Engineer: The target is a DUF3168 domain-containing protein from Parabacteroides.

Target sequence: MSLLIGNHIFSVLTSDEDVKRIVEERIFPIVVPEQTKKSFVLYDEINVSGEYTKDGLIGDVTCVSVKCASERFETVSILADNVRMVLESSSKQYEGYSIEGSCLKNSTVGYDSGLYVFVLNFEFQTTY

Starting minibinder: SAEAYIRELQPGLPGEESPVARYYRNNPEYRRAYFKYLRQRFGDDAPETQAELDALVERILAEQ

Analyst: All structures and binding effects here are computed estimates, untested by experiment.

Engineer: Binder V20, in helix 2, rests against target N7 and F10. Assuming V20→Y were built, would it beat the starting design?

Analyst: Probably not; it is predicted to fall short. The mutant has no reliable modeled placement, so its contacts are unknown. Tyrosine may be too bulky for the space valine fills. The start remains the incumbent.

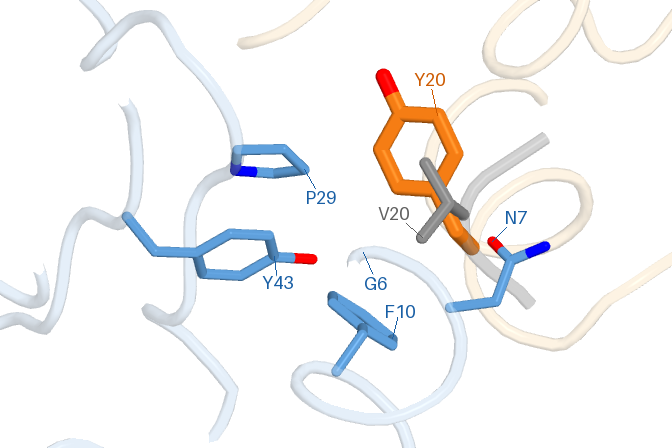
V20→Y near target N7, F10 and P29, with the old side chain gray, the new one orange and target residues blue. These views use one predicted model apiece and draw its polar contacts as dashes; the description keeps to bonds found in a majority of the models.

Engineer: Binder Y30, in helix 3, touches target P29, V31 and P33 and hydrogen-bonds to the P29 backbone. Y30→L: good idea or bad?

Analyst: Bad; predicted binding drops sharply, and the docking becomes uncertain. Leucine stays hydrophobic but has neither the broad ring nor the hydroxyl, and either could matter.

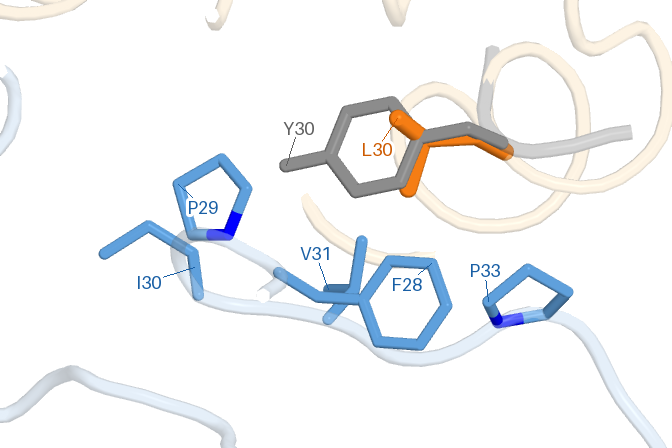
Y30→L beside target P29, V31 and P33.

Engineer: Binder Y37, further along that helix, lies against target I30 and V31. How is binding affected by Y37→R?

Analyst: Very negatively, in the prediction, with no dependable binding geometry. Those two target side chains are nonpolar and likely prefer a ring to a flexible, charged neighbor.

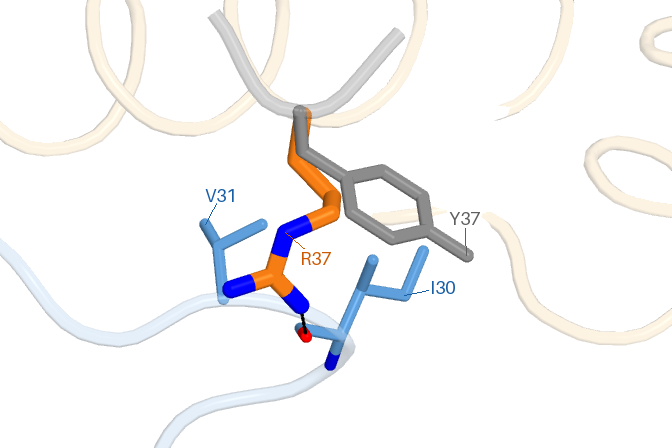
Y37→R beside target I30 and V31.

Engineer: Back to binder Y30 and its hold on target P29, V31 and P33. If I order Y30→R, should I expect better or worse binding?

Analyst: Much worse, and again the placement is unresolved. Arginine can donate hydrogen bonds, but brings charge to a nonpolar patch. Together with leucine, this suggests the site favors tyrosine's flat ring.

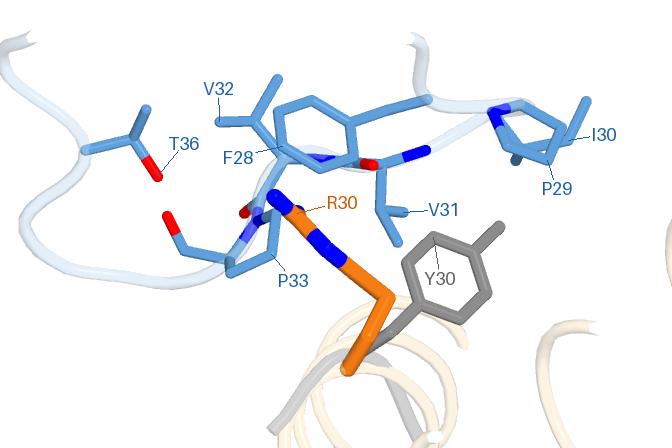
Y30→R, overlaid on the earlier design's pose, near target P29, V31 and P33.

Engineer: What is the expected outcome of Y30→L with Y37→V, replacing both binder tyrosines that meet target V31?

Analyst: Probably greatly diminished binding, with no trustworthy arrangement of the complex. Y30→L causes a large predicted loss alone, so this says little about valine at 37.

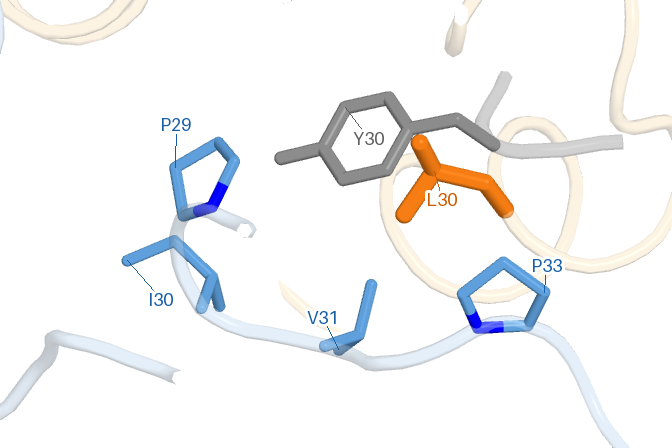
Y30→L from the paired mutant, near target P29, V31 and P33.

Engineer: Binder L13, in a loop, touches target L4, while binder E29, in helix 3, grazes target P33. Rate L13→T with E29→L as positive, negative or null for affinity.

Analyst: Strongly negative, most likely, and the mutant's position is uncertain. Threonine offers less hydrophobic surface and leucine removes a charge, but their effects cannot be separated.

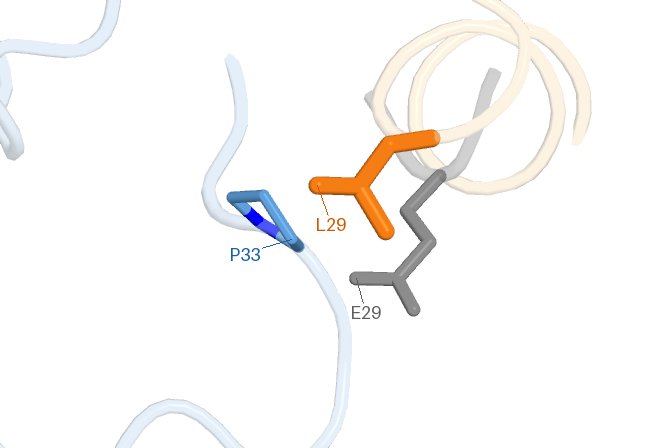
E29→L, overlaid on the earlier design's pose, beside target P33.

Engineer: Binder R22, in helix 2, has no consistent target contact. Would R22→Y outdo the incumbent?

Analyst: Most likely yes, by a wide margin, making it the new incumbent. Y22 only brushes target E25, but the binder shifts. Its P11 backbone now hydrogen-bonds to target N7, and its L13 meets target N7 and Y94, while its V20 leaves target N7 and F10. The gain may come from this reseating, since the tyrosine's own contact explains little.

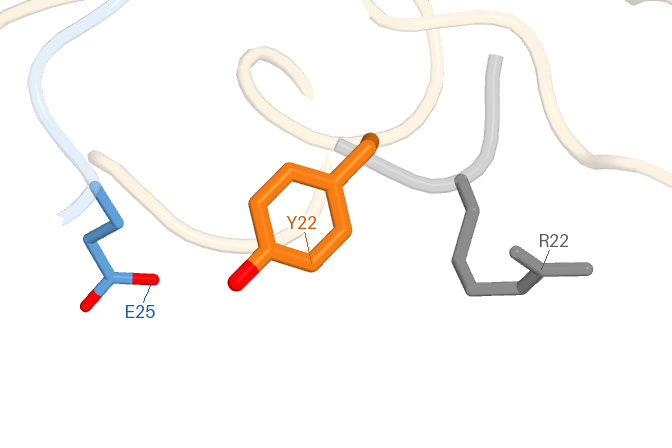
R22→Y beside target E25.

Engineer: Binder E8, in helix 1, skims target M1 and L3, and binder loop residue N27 touches target P33. Is E8→R with N27→F a good idea?

Analyst: Neither good nor bad; predicted binding holds steady. R8 settles against target L3, and F27 trades target P33 for a faint contact with E25. Elsewhere, binder Y22 gains a hydrogen bond while binder P11 and E29 each lose one. The changes may cancel, and neither edit is kept.

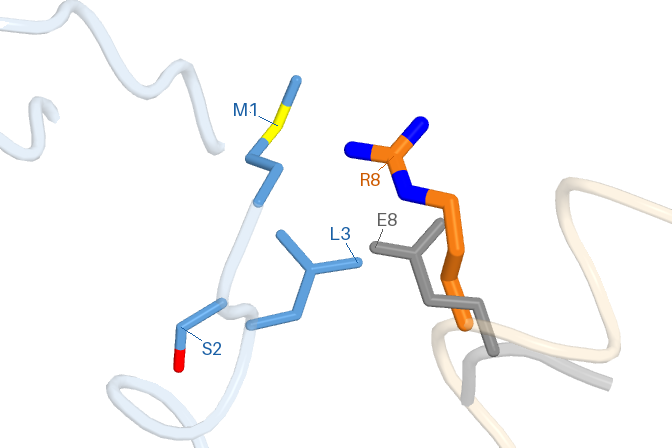
E8→R near target M1, S2 and L3.

Engineer: Binder Y34, in helix 3, leans on target V31. What does Y34→K do to binding?

Analyst: Very little, by prediction, so the incumbent stays. Lysine hardly reaches target V31, suggesting this ring matters less than its neighbors at binder positions 30 and 37.

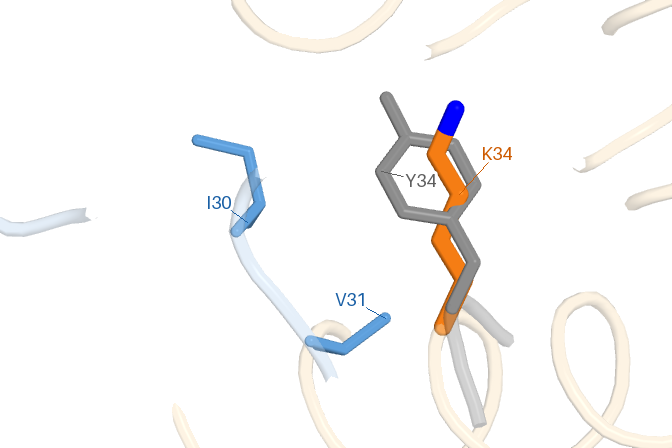
Y34→K near target I30 and V31.

Engineer: Binder E29 now touches target P33 and E34, with a backbone-to-backbone hydrogen bond to E34. Would an E29→I mutant bind better or worse?

Analyst: Far worse, as modeled. Isoleucine keeps both contacts but loses the hydrogen bond. Binder N27 and R32 also lose packing against target P33 and E34, and binder Y23 loses a bond to the target I27 backbone. Branching close to the backbone may disturb the local fit.

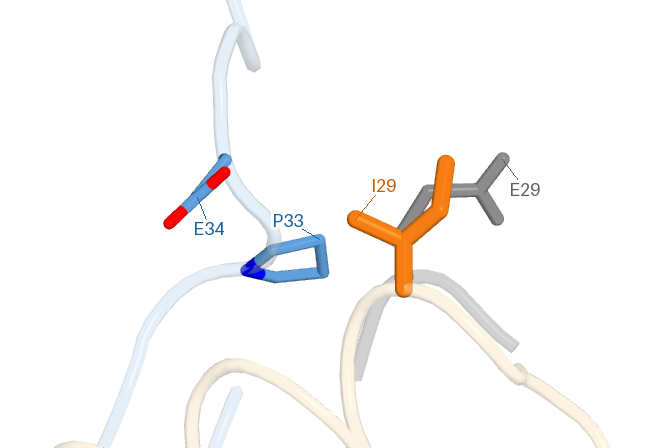
E29→I beside target P33 and E34.

Engineer: Binder P11, in the loop after helix 1, hydrogen-bonds through its backbone to target N7. What should I expect from P11→R?

Analyst: Probably improved binding, and it becomes the incumbent. R11 keeps that bond and adds contact with target L4. Binder L13 also meets target L4, binder Y5 reaches target L3, and binder E8 bonds to the L3 backbone. A longer side chain and freer loop may help the binder settle against the target's N-terminus.

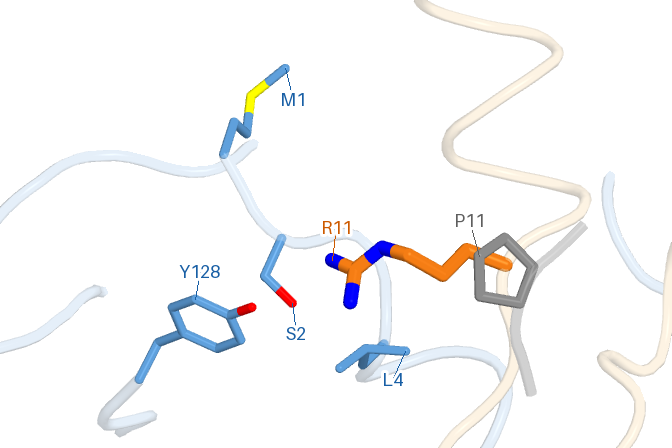
P11→R near target M1, S2, L4 and Y128.

Engineer: Besides that bond to the target L3 backbone, binder E8 touches target S2 and L3. How do you rate E8→Y for affinity?

Analyst: Negative, most likely, so E8 stays. Tyrosine keeps both contacts but swaps the backbone bond for one to target E45, and binder Y5 and L9 lose target L3. The ring may crowd out its neighbors' packing.

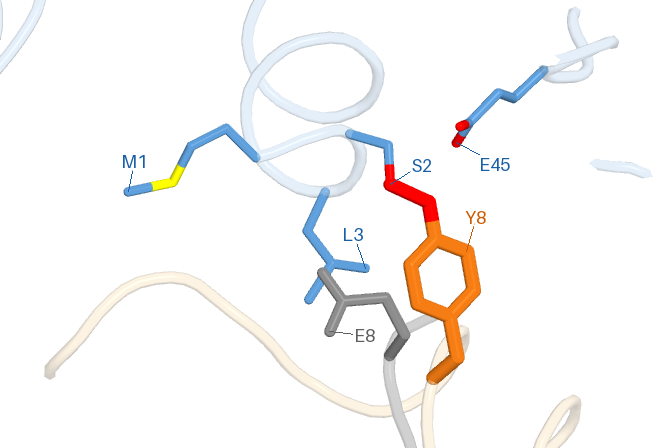
E8→Y near target S2, L3 and E45.

Engineer: Binder N27 still touches target P33. If N27→V were built, would it beat the incumbent?

Analyst: Probably not; they would be about even, and N27 is retained. Valine makes no lasting target contact, which suggests this loop position contributes little.

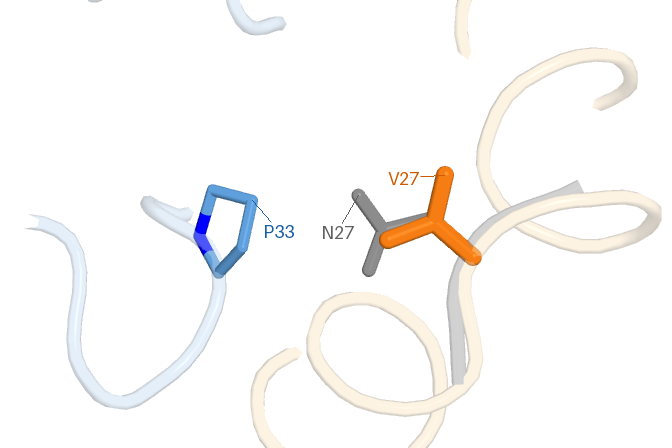
N27→V near target P33.

Engineer: Binder K36, in helix 3, forms a salt bridge with target E34. K36→R: good or bad for binding?

Analyst: Neither, really; computed binding is about the same, and lysine stays. Arginine preserves the bridge, so either positive side chain seems to serve.

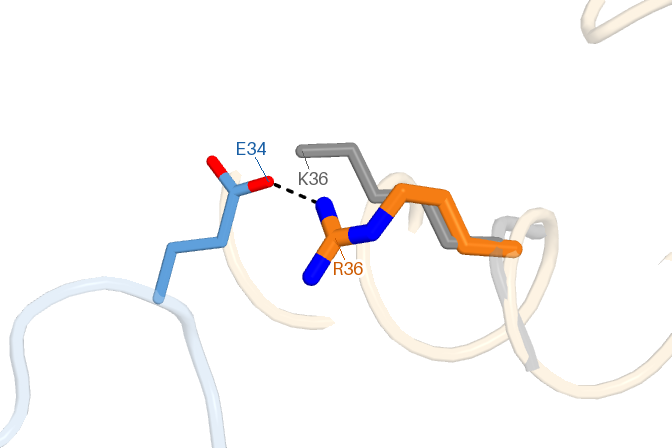
K36→R beside target E34.

Engineer: Return to binder E29, with its contacts to target P33 and E34 and its backbone bond to E34. How does E29→K affect binding?

Analyst: Hardly at all, in the prediction, so it is not adopted. Lysine keeps those interactions and adds a hydrogen bond to target Q35. Since either charge works and isoleucine fares poorly, a flexible polar side chain that preserves the backbone fit may be what counts.

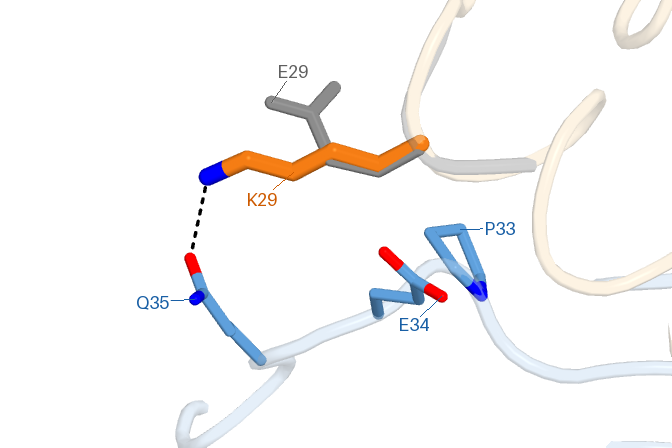
E29→K beside target P33, E34 and Q35.

Engineer: Binder Y23, in helix 2, contacts target F10, F28 and P29 and hydrogen-bonds to the E25 backbone. Binder A33, in helix 3, touches target V31. Is Y23→F with A33→S likely to bind better or worse?

Analyst: Better, as predicted, and both edits join the incumbent. F23 gives up the hydrogen bond but keeps its packing and adds target I27. S33 keeps target V31 and bonds to the backbones of V32 and E34. Binder L13, P14 and Y22 gain target Y97, E95 and E25, respectively, while binder R11 loses its bond to target N7. Phenylalanine plausibly suits the nonpolar patch and serine the exposed backbone, but neither can be credited alone.

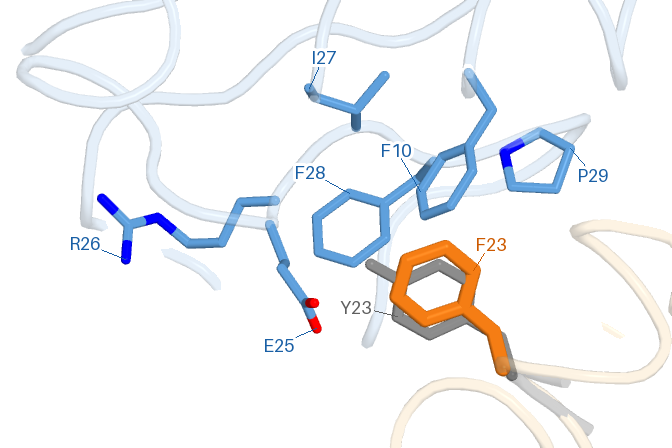
Y23→F near target F10, I27, F28 and P29.

Engineer: With binder S33 touching target V31 and bonding to the V32 and E34 backbones, what is the expected outcome of S33→L?

Analyst: Probably diminished binding, so serine stays. Leucine touches target V31, P33 and E34 but forms neither hydrogen bond. Binder R11 regains its bond to target N7, yet binder L13, Y22 and N27 lose contacts, and binder E29 sits near the like charge of target E34. The site seems to favor a small side chain.

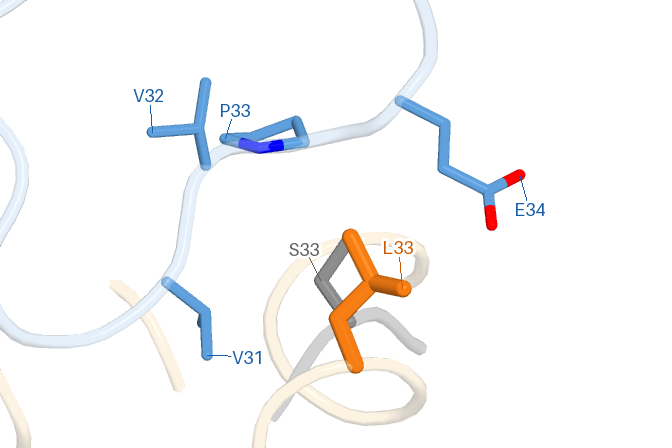
S33→L beside target V31, V32, P33 and E34.

Engineer: Which design comes out best overall?

Analyst: The one carrying P11→R, R22→Y, Y23→F and A33→S. It has a confidently modeled interface and is predicted to bind far better than the start.

Final sequence: SAEAYIRELQRGLPGEESPVAYFYRNNPEYRRSYFKYLRQRFGDDAPETQAELDALVERILAEQ

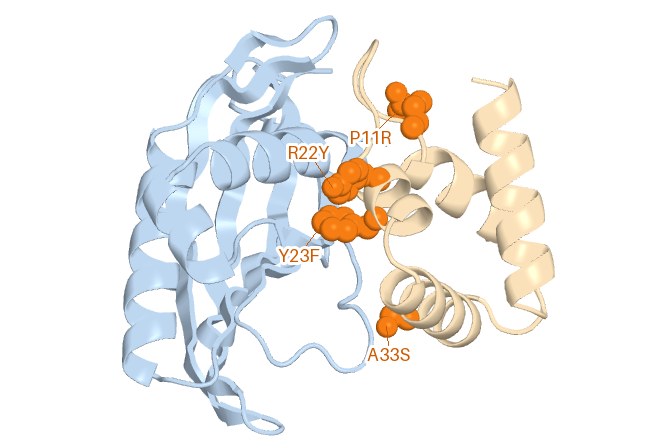
The final complex, with the target pale blue, the binder pale orange and side chains that differ from the start as orange spheres.

Engineer: What does this target want from a binder?

Analyst: The predictions favor aromatic cover for the target's largely nonpolar stretch from I27 to P33. Binder F23 meets target F10 and I27 through P29, binder Y30 spans target P29, V31 and P33 while bonding to the backbone, and binder Y37 covers target I30 and V31. Tyrosine is also favored at binder 22, where it ends up bonded to target E25.

Around that core, they favor a small hydrogen-bonding side chain at binder 33 and a flexible polar one at 29, with positive charges at 32 and 36 pairing with target E34. At the other end, binder L13 supplies hydrophobic contact with target L4, Y94 and Y97, and binder R11 ends up bonded to target Y128. Binder positions 27 and 34 appear tolerant.

The predictions argue against leucine or arginine at binder 30, arginine at 37, isoleucine at 29, leucine at 33, and tyrosine at 8 or, in the starting pose, at 20.